# Side-chain swaps in a minibinder against a HAD-superfamily hydrolase

The surface covered by the binder was a patch of helix and loop on a Burkholderiales HAD-superfamily hydrolase (subfamily IA, variant 3). It presented a tryptophan and leucines among charged arginines and glutamates.

Target sequence: MSTAAVLFDLDGTLAVSEETHQRAIDDVLRALGIEKPAGFDQQVMGLTMRATFEALRQQTTLALSYTQLSAAKHQAFLARIDELHWRAGAREAMQAAQDSGHQIAVVTNSDRIVLDASLRALGISRPDLITVSRNDVREGKPEPEPYLRAAWLLRRHAEHCVVVEDSHAGASAGLRAGMRVIGWPHAATGRMQFPEGVCRADSHALWPALKSQLDQV

Starting binder sequence: MLSEEEYRRRIREIVKEFSKGSPEYAKYLAEKYEREEKRAKTAEELEELLDEIEENYEDYIEIEEKR

Computed backbone of the complex, before any changes:
């Protein structure tokens, strides 16, 4: 009879969004008349925005500060928000957890503006949905703070929370928060390495792993 | 502007309040802020830390009072 909480990562977990983030950077560079170096997308794949910014400053004529680039990228991302869609299996798993009486929250390293727009694009923006953005915490993933804050807002102890993540950093944050963690790898990237202690879900089906973990809370 | 000693006293009082909280989040913040207060070396660093701590404490109390 225990009600648990499911804490969902956003990018790569609920939403297919990587290409949209890449295209947003492309738009900014194009507007500035900056030619992208050959092989640049492959070079920065999987890196942080900070690392991508540093690469651009090193390899191009980019004169924007990090803050200026980030703001421009946010606006370009928002202009492309209709490209975002559910990762296959994510909507169904979230709905099944809710139908089973469990709470949910969305926890992201993205800024509030990106989070809010993404939730609207997925059709799940509501005043009562608990969310934690990068702006709500001093330390982002892999620090446990974002997941601990989400649990607190839901009034749940860590031991009654299940984290769903597609990344090493996010999975680490969940484990450090003392929570059960499901690592949900992408089929296209082969076998992604998650930290020890993570329950690995099938790339094509989230709900069976999630249900199994929720039955153990 | 407060003295370094006064900033530390204010910070430690708020850390003590977080330490009394039962949520893992409150205990995490107490431990984090205690370490940061001990690491800070100047009144300027302590002022910045206190500003952040007071903002987070106000948020924490507001949410707790809605119970």
């Amino acid at each position: 009879m225990s009600t648990a909480a499911v804490l969902f990562d956003l990018d790569g977990t609920l939403a297919v969004s990587e290409e949209t983030h890449q295209r947003a950077i492309d738009d900014v560079l194009r507007a500035l008349g900056i030619e992208k170096p050959a092989g640049f997308d492959q070079q920065v794949m999987g890196l942080t925005m900070r690392a991508t910014f540093e690469a651009l400053r090193q390899q191009t004529t980019l004169a924007l500060s990090y803050t200026q680039l980030s703001a421009a990228k946010h606006q370009a991302f928002l202009a492309r928000i209709d490209e975002l869609h559910w990762r296959a299996g994510a909507r169904e798993a979230m709905q099944a957890a809710q139908d089973s009486g469990h709470q949910i929250a969305v926890v992201t390293n993205s800024d509030r503006i990106v989070l809010d727009a993404s939730l609207r694009a997925l059709g799940i923006s509501r005043p009562d949905l608990i969310t934690v953005s990068r702006n709500d915490v001093r330390e982002g993933k892999p620090e446990p703070e974002p997941y601990l804050r989400a649990a607190w807002l839901l009034r749940r102890h860590a031991e009654h929370c299940v984290v769903v993540e597609d990344s090493h950093a996010g999975a680490s944050a969940g484990l450090r928060a003392g929570m059960r963690v499901i690592g949900w790898p992408h089929a296209a990237t082969g076998r992604m390495q998650f930290p020890e202690g993570v329950c690995r879900a099938d790339s094509h089906a989230l709900w069976p792993a999630l249900k199994s973990q929720l039955d153990q809370v | 502007m407060l003295s370094e000693e006064e900033y530390r006293r204010r910070i430690r009082e708020i850390v003590k309040e977080f330490s009394k909280g039962s949520p893992e989040y409150a205990k995490y913040l107490a431990e984090k802020y205690e370490r940061e207060e001990k690491r800070a070396k100047t009144a300027e660093e302590l002022e910045e830390l206190l500003d952040e701590i007071e903002e987070n404490y106000e948020d924490y109390i507001e949410i707790e009072e809605k119970r």

The 67-residue binder approached mainly through helices 2 and 3, spanning the target from the Arg138 loop to the helix bearing Leu148, Arg149 and Trp152. Every residue numbered above 67 belongs to the target.

All structures and effects came from comparing computer predictions of the interface, and none was measured. Each mutant was built from, and judged against, the best design so far, called the template.

## K32R

The K32R swap in helix 2 was computed to be strongly unfavorable. Like lysine, arginine lay against target Arg138 and Glu139, and it added a salt bridge to Glu145. However, binder Pro23 lost contact with Trp152, and Ile63 with Leu153, so the local gain may have cost packing elsewhere.

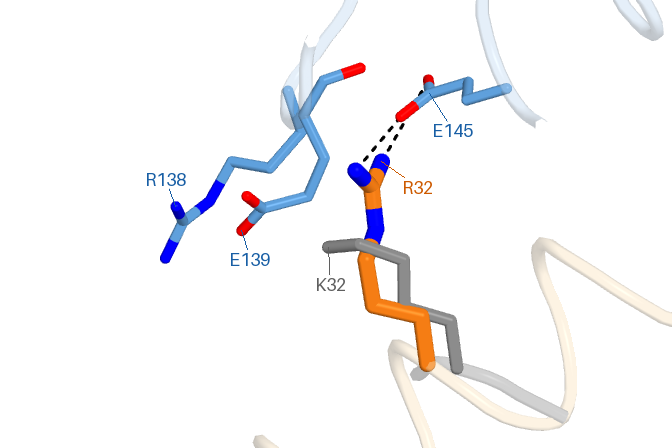
K32R, with the old side chain in gray, the new one in orange, and target Arg138, Glu139 and Glu145 in blue. Here and below, any dashes link polar atoms that lie close in one sampled model; the description keeps to bonds found in a majority of the models.

## E24Q

The calculation favored E24Q, also in helix 2. Glutamine kept the glutamate's contact with target His157 and its hydrogen bond to the Ala158 backbone, while settling against Ala158 and hydrogen-bonding to Glu159. A neutral amide probably suited that acidic neighbor better than a carboxylate did. This mutant became the template.

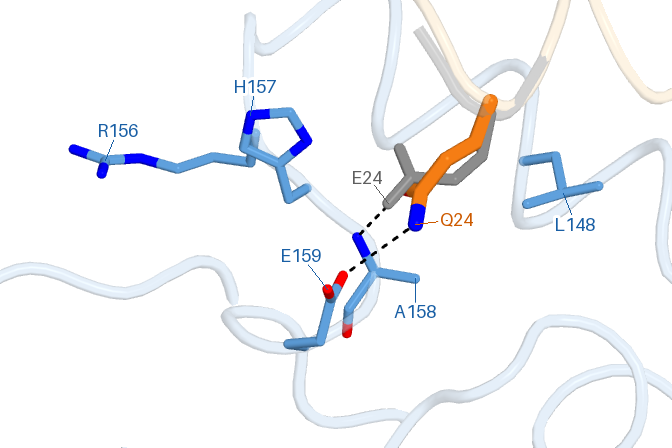
E24Q beside target His157, Ala158 and Glu159.

## Y25E

Y25E was expected to hurt badly. From helix 2, Tyr25 had rested against target Leu148, Arg149 and Trp152 and formed a hydrogen bond to Arg149. The mutant could not be placed reliably on the target, so lost ring packing was only a possible explanation.

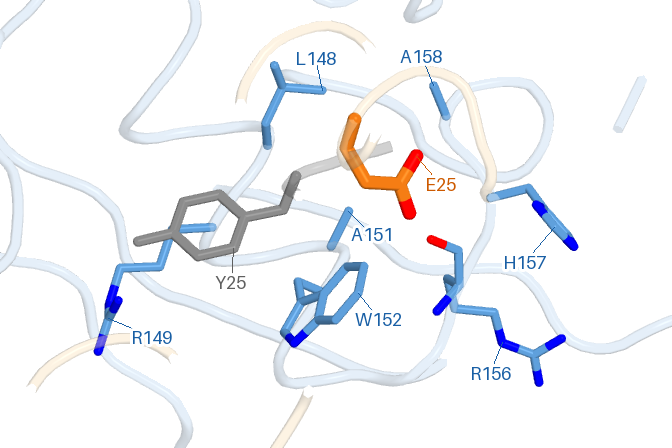
Y25E with target Leu148, Arg149 and Trp152.

## Y25L

Y25L was disfavored by the calculation. Leucine touched the same target residues as tyrosine but had no hydroxyl to offer Arg149. Losing that hydrogen bond apparently outweighed a new one between binder Tyr28 and target Glu143.

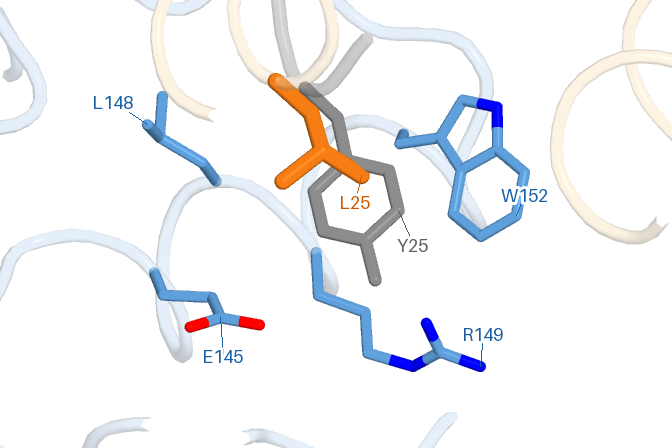
Y25L among target Glu145, Leu148, Arg149 and Trp152.

## E64D

In helix 3, E64D was computed to be highly unfavorable. Glu64 had hydrogen-bonded to target Trp152, whereas aspartate, one methylene shorter, only grazed it. With the charge unchanged, reach seemed to be the issue. New contacts from binder Tyr25 to Glu145 and from the Lys66 backbone to Arg155 did not compensate.

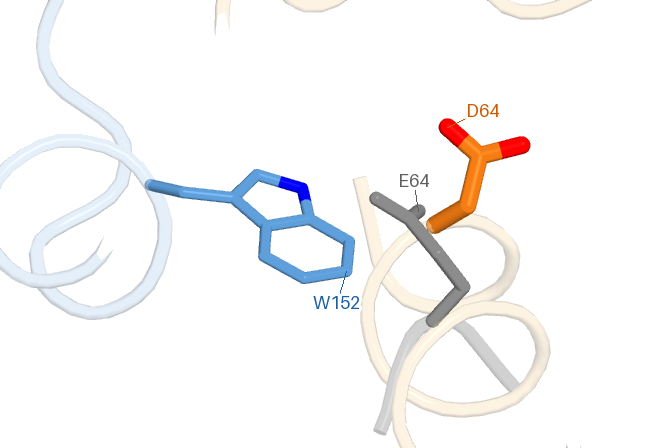
E64D next to target Trp152.

## Y60L

The calculation strongly disfavored Y60L in helix 3. Both side chains leaned on target Trp152, so the contacts alone did not explain the loss. A flat aromatic ring may have matched the indole better than a branched chain.

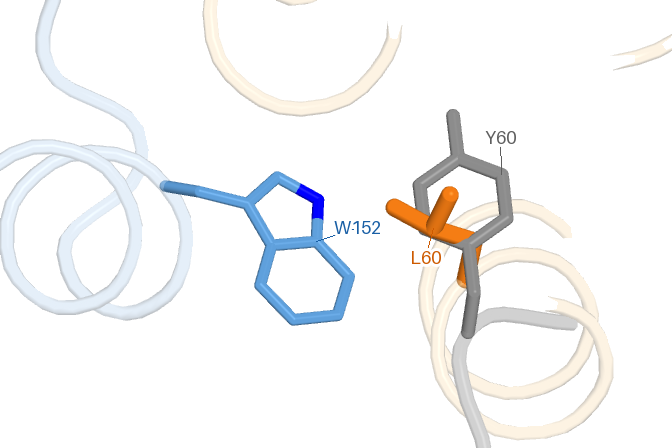
Y60L next to target Trp152.

## I63L

I63L, a turn further along, was expected to hurt considerably. Leucine retained the isoleucine's contacts with target Trp152 and Leu153, and the backbone of binder Arg67 gained a hydrogen bond to Arg155. Nothing here accounted for the penalty, although the position of the side-chain branch may have mattered.

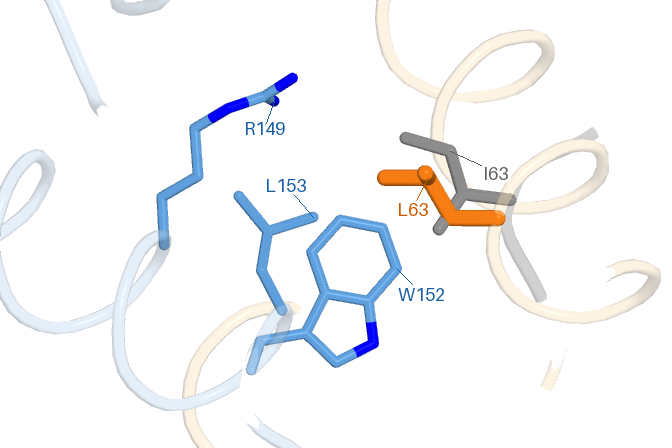
I63L with target Arg149, Trp152 and Leu153.

## N56F

The N56F swap in helix 3 was computed to be favorable. Asparagine had made no lasting contact, but phenylalanine reached target Val137 and Arg138. Binder Tyr33 also came against Arg138, while Glu52 lost its packing there. The larger, nonpolar side chain presumably covered loop surface that had gone unused. The template now carried E24Q/N56F.

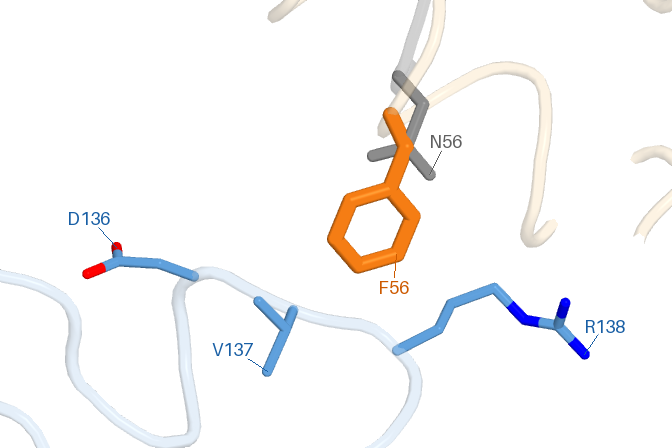
N56F beside target Asp136, Val137 and Arg138.

## R67P

At the binder's C terminus, R67P was heavily disfavored by the calculation. Arginine had lain along target Trp152 and Arg155 and hydrogen-bonded to the Trp152 backbone, interactions that seemed worth the like charge nearby. Proline held on to neither residue. Renewed packing of binder Glu52 against Arg138 and a hydrogen bond from the Ile63 backbone to Arg155 did not make up the difference.

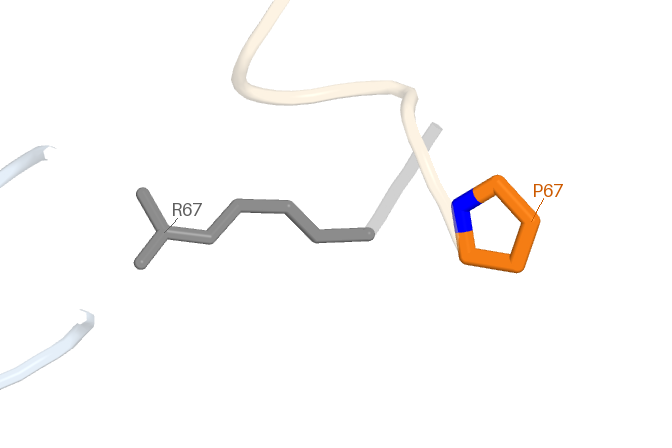
R67P, with the old binder laid onto the new pose and no target residue near enough to draw.

## E36H

E36H in helix 2 was computed to be roughly neutral. Glutamate had formed a salt bridge with target Arg138 but sat near the like-charged Glu139. Histidine hydrogen-bonded to Arg138 instead, and binder Glu52 regained its packing there. Lost attraction and relieved repulsion may have canceled. The template kept Glu36.

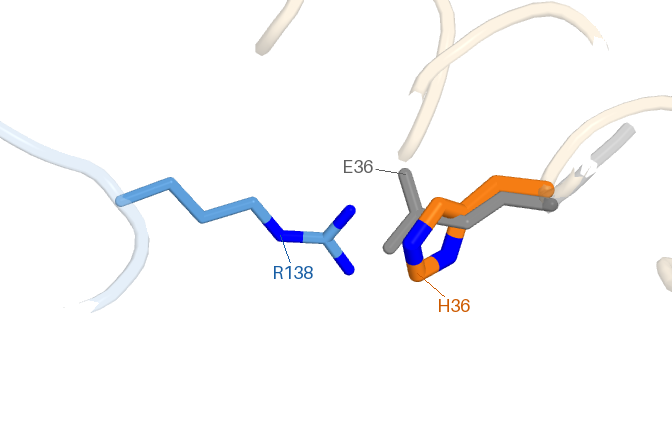
E36H facing target Arg138.

## Y25I/Y28N/Y60M

The Y25I/Y28N/Y60M combination was expected to hurt severely. It removed the binder rings that had covered target Leu148, Arg149 and Trp152 and, through Tyr28, Pro144 and Glu145. No dependable binding arrangement emerged, and the damage could not be assigned to any one swap.

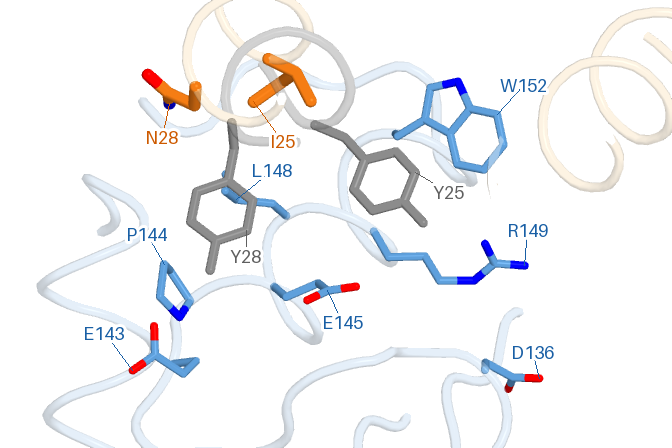
Y25I and Y28N, laid onto the earlier design's pose, with target Pro144, Glu145, Leu148, Arg149 and Trp152.

## Y60V

Y60V was computed to be very unfavorable. Valine still touched target Trp152, as tyrosine had, but binder Phe56 lost contact with Val137. Together with Y60L, this suggested that a smaller aliphatic group could not stand in for the ring.

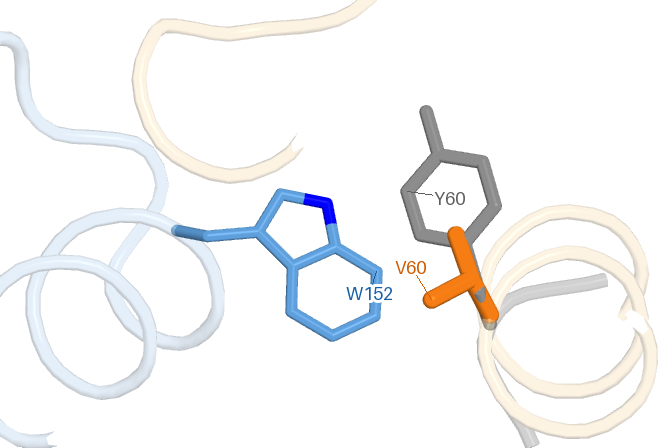
Y60V beside target Trp152.

## Y25E on the Phe56 template

Repeated on the newer template, Y25E was strongly disfavored by the calculation. Again the mutant's placement was uncertain. Phe56 apparently could not offset the removal of tyrosine from target Leu148, Arg149 and Trp152.

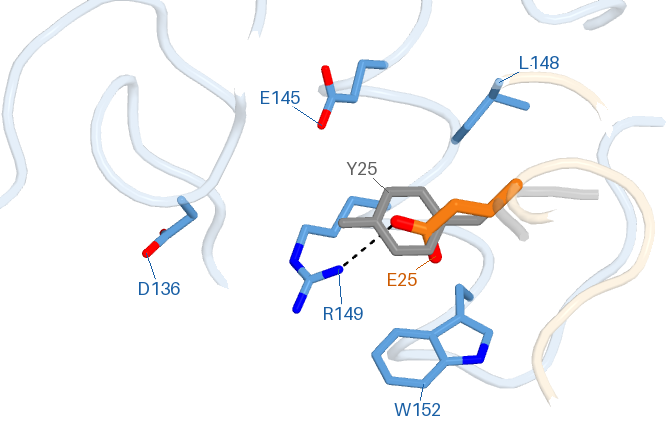
Y25E near target Glu145, Leu148, Arg149 and Trp152.

## Y25E/F56A/R67M

Y25E/F56A/R67M was expected to make little difference. Glu25 gave up target Trp152 but formed a salt bridge with Arg149 and touched Leu148 and the like-charged Glu145. Ala56 kept Arg138 but not Val137, while Met67 lost the backbone hydrogen bond and lay across Trp152, Leu153 and Arg155. Elsewhere, binder Ile63 reached Arg149, and Arg138 lost its contact with Tyr33 and its salt bridges to Glu36 and Glu52.

A swap that was costly alone was thus tolerated in company, perhaps because the interface rearranged, though neither accompanying swap could be credited individually. The template was unchanged.

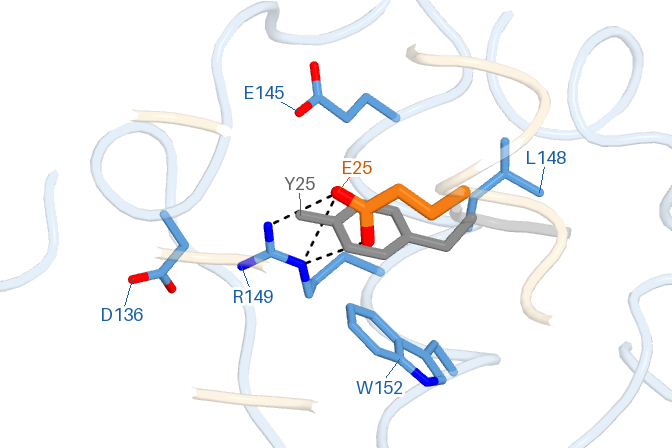
Y25E in the combined mutant, with target Glu145, Leu148, Arg149 and Trp152.

## K32M/K38R/E52N

K32M/K38R/E52N was expected to help. Lys32, which in this template formed a salt bridge with target Glu139, gave way to a methionine resting against Arg138 and Glu145. In helix 3, Asn52 replaced the glutamate's salt bridge to Arg138 with a hydrogen bond and close packing. Position 38 had no persistent target contact before or after.

Binder Glu36 also gained packing against Arg138, Glu48 formed a salt bridge to it, and Phe56 reached Asp136, although Ile63 lost Leu153. A closer fit around Arg138 was a plausible cause, but no single swap was isolated. All three entered the template.

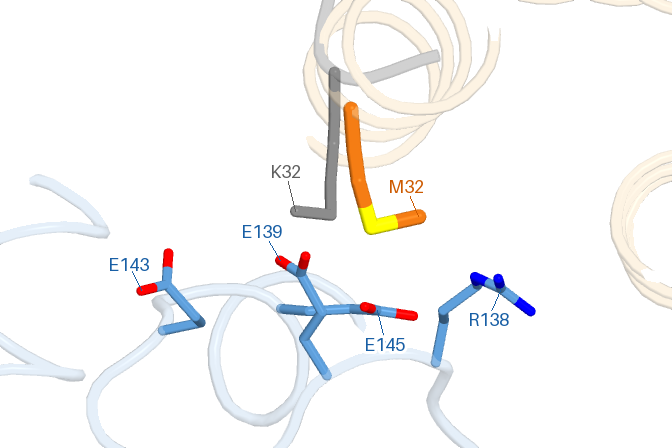
K32M among target Arg138, Glu139, Glu143 and Glu145.

## Y25L on the Met32 template

In this background, Y25L was computed to be strongly unfavorable. Leucine again kept the tyrosine's neighbors without the hydrogen bond to target Arg149. This time binder Met32 also parted from Glu145, and Glu36 lost its packing against Arg138, which may explain the larger penalty.

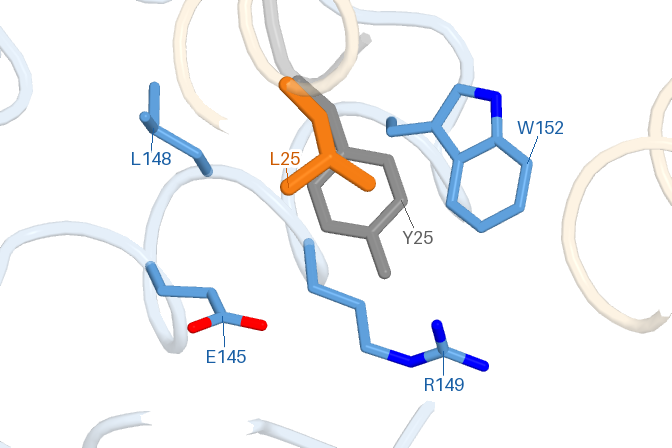
Y25L with target Glu145, Leu148, Arg149 and Trp152.

## Y25W

The calculation sharply disfavored Y25W. Tryptophan covered target Leu148, Arg149 and Trp152 but lacked the tyrosine's hydrogen bond. Binder Gln24 gained contact with His157, while the Met32 contact with Glu145, the Glu36 packing against Arg138 and the Glu48 salt bridge disappeared. Aromatic character alone seemed insufficient here.

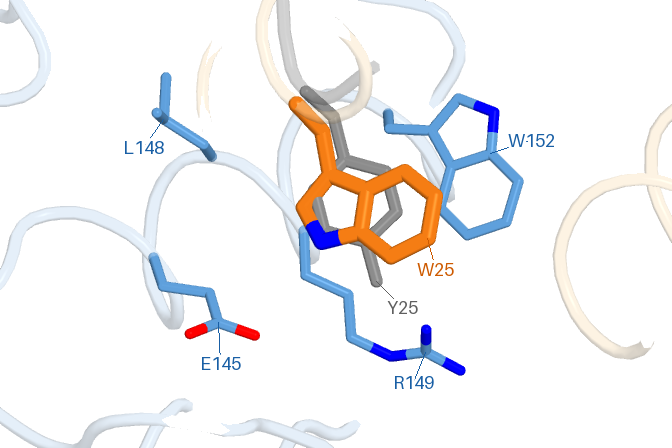
Y25W beside target Glu145, Leu148, Arg149 and Trp152.

## Y28H/D59E/K66A

Y28H/D59E/K66A was neither favored nor disfavored by the calculation. Histidine occupied the tyrosine's place against target Pro144, Glu145 and Leu148, Glu59 preserved the aspartate's salt bridge to Arg149, and position 66 engaged the target in neither form. The conserved contacts were consistent with the outcome, and the swaps were not kept.

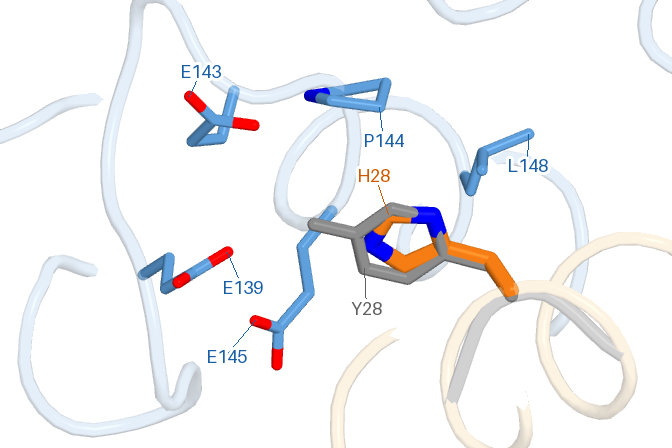
Y28H near target Pro144, Glu145 and Leu148.

## The resulting design

The best design carried E24Q/K32M/K38R/E52N/N56F. It was computed to be far more favorable than the start, and its interface was predicted with confidence.

Final binder sequence: MLSEEEYRRRIREIVKEFSKGSPQYAKYLAEMYEREERRAKTAEELEELLDNIEEFYEDYIEIEEKR

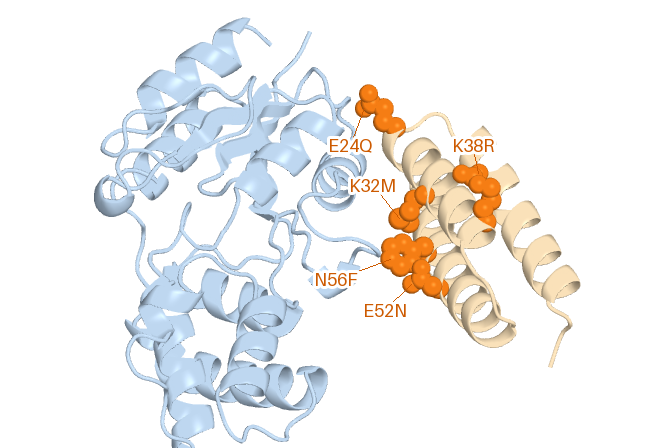
The final complex, with the target in pale blue, the binder in pale orange and the side chains that differ from the start as orange spheres.

## What the target wants from a binder

Along the target helix, the predictions favored tyrosine at binder position 25, combining ring packing with a hydrogen bond to Arg149. Around target Trp152, they favored an aromatic ring at 60, isoleucine at 63, the reach of glutamate at 64 and arginine at 67. Histidine at 28 and glutamate at 59 were tolerated together, preserving a ring over Pro144 and an acid opposite Arg149.

The predicted gains came at the flanking loops: a neutral amide at binder position 24 near target Glu159, phenylalanine at 56 against Val137 and Arg138, and, as part of a joint change, methionine at 32 and asparagine at 52 around Arg138.

The predictions argued against replacing Tyr25 on its own, small aliphatic residues at 60, arginine at 32 and proline at 67. Even the conservative I63L and E64D swaps carried large computed penalties, suggesting that shape and length mattered as much as chemical class near Trp152.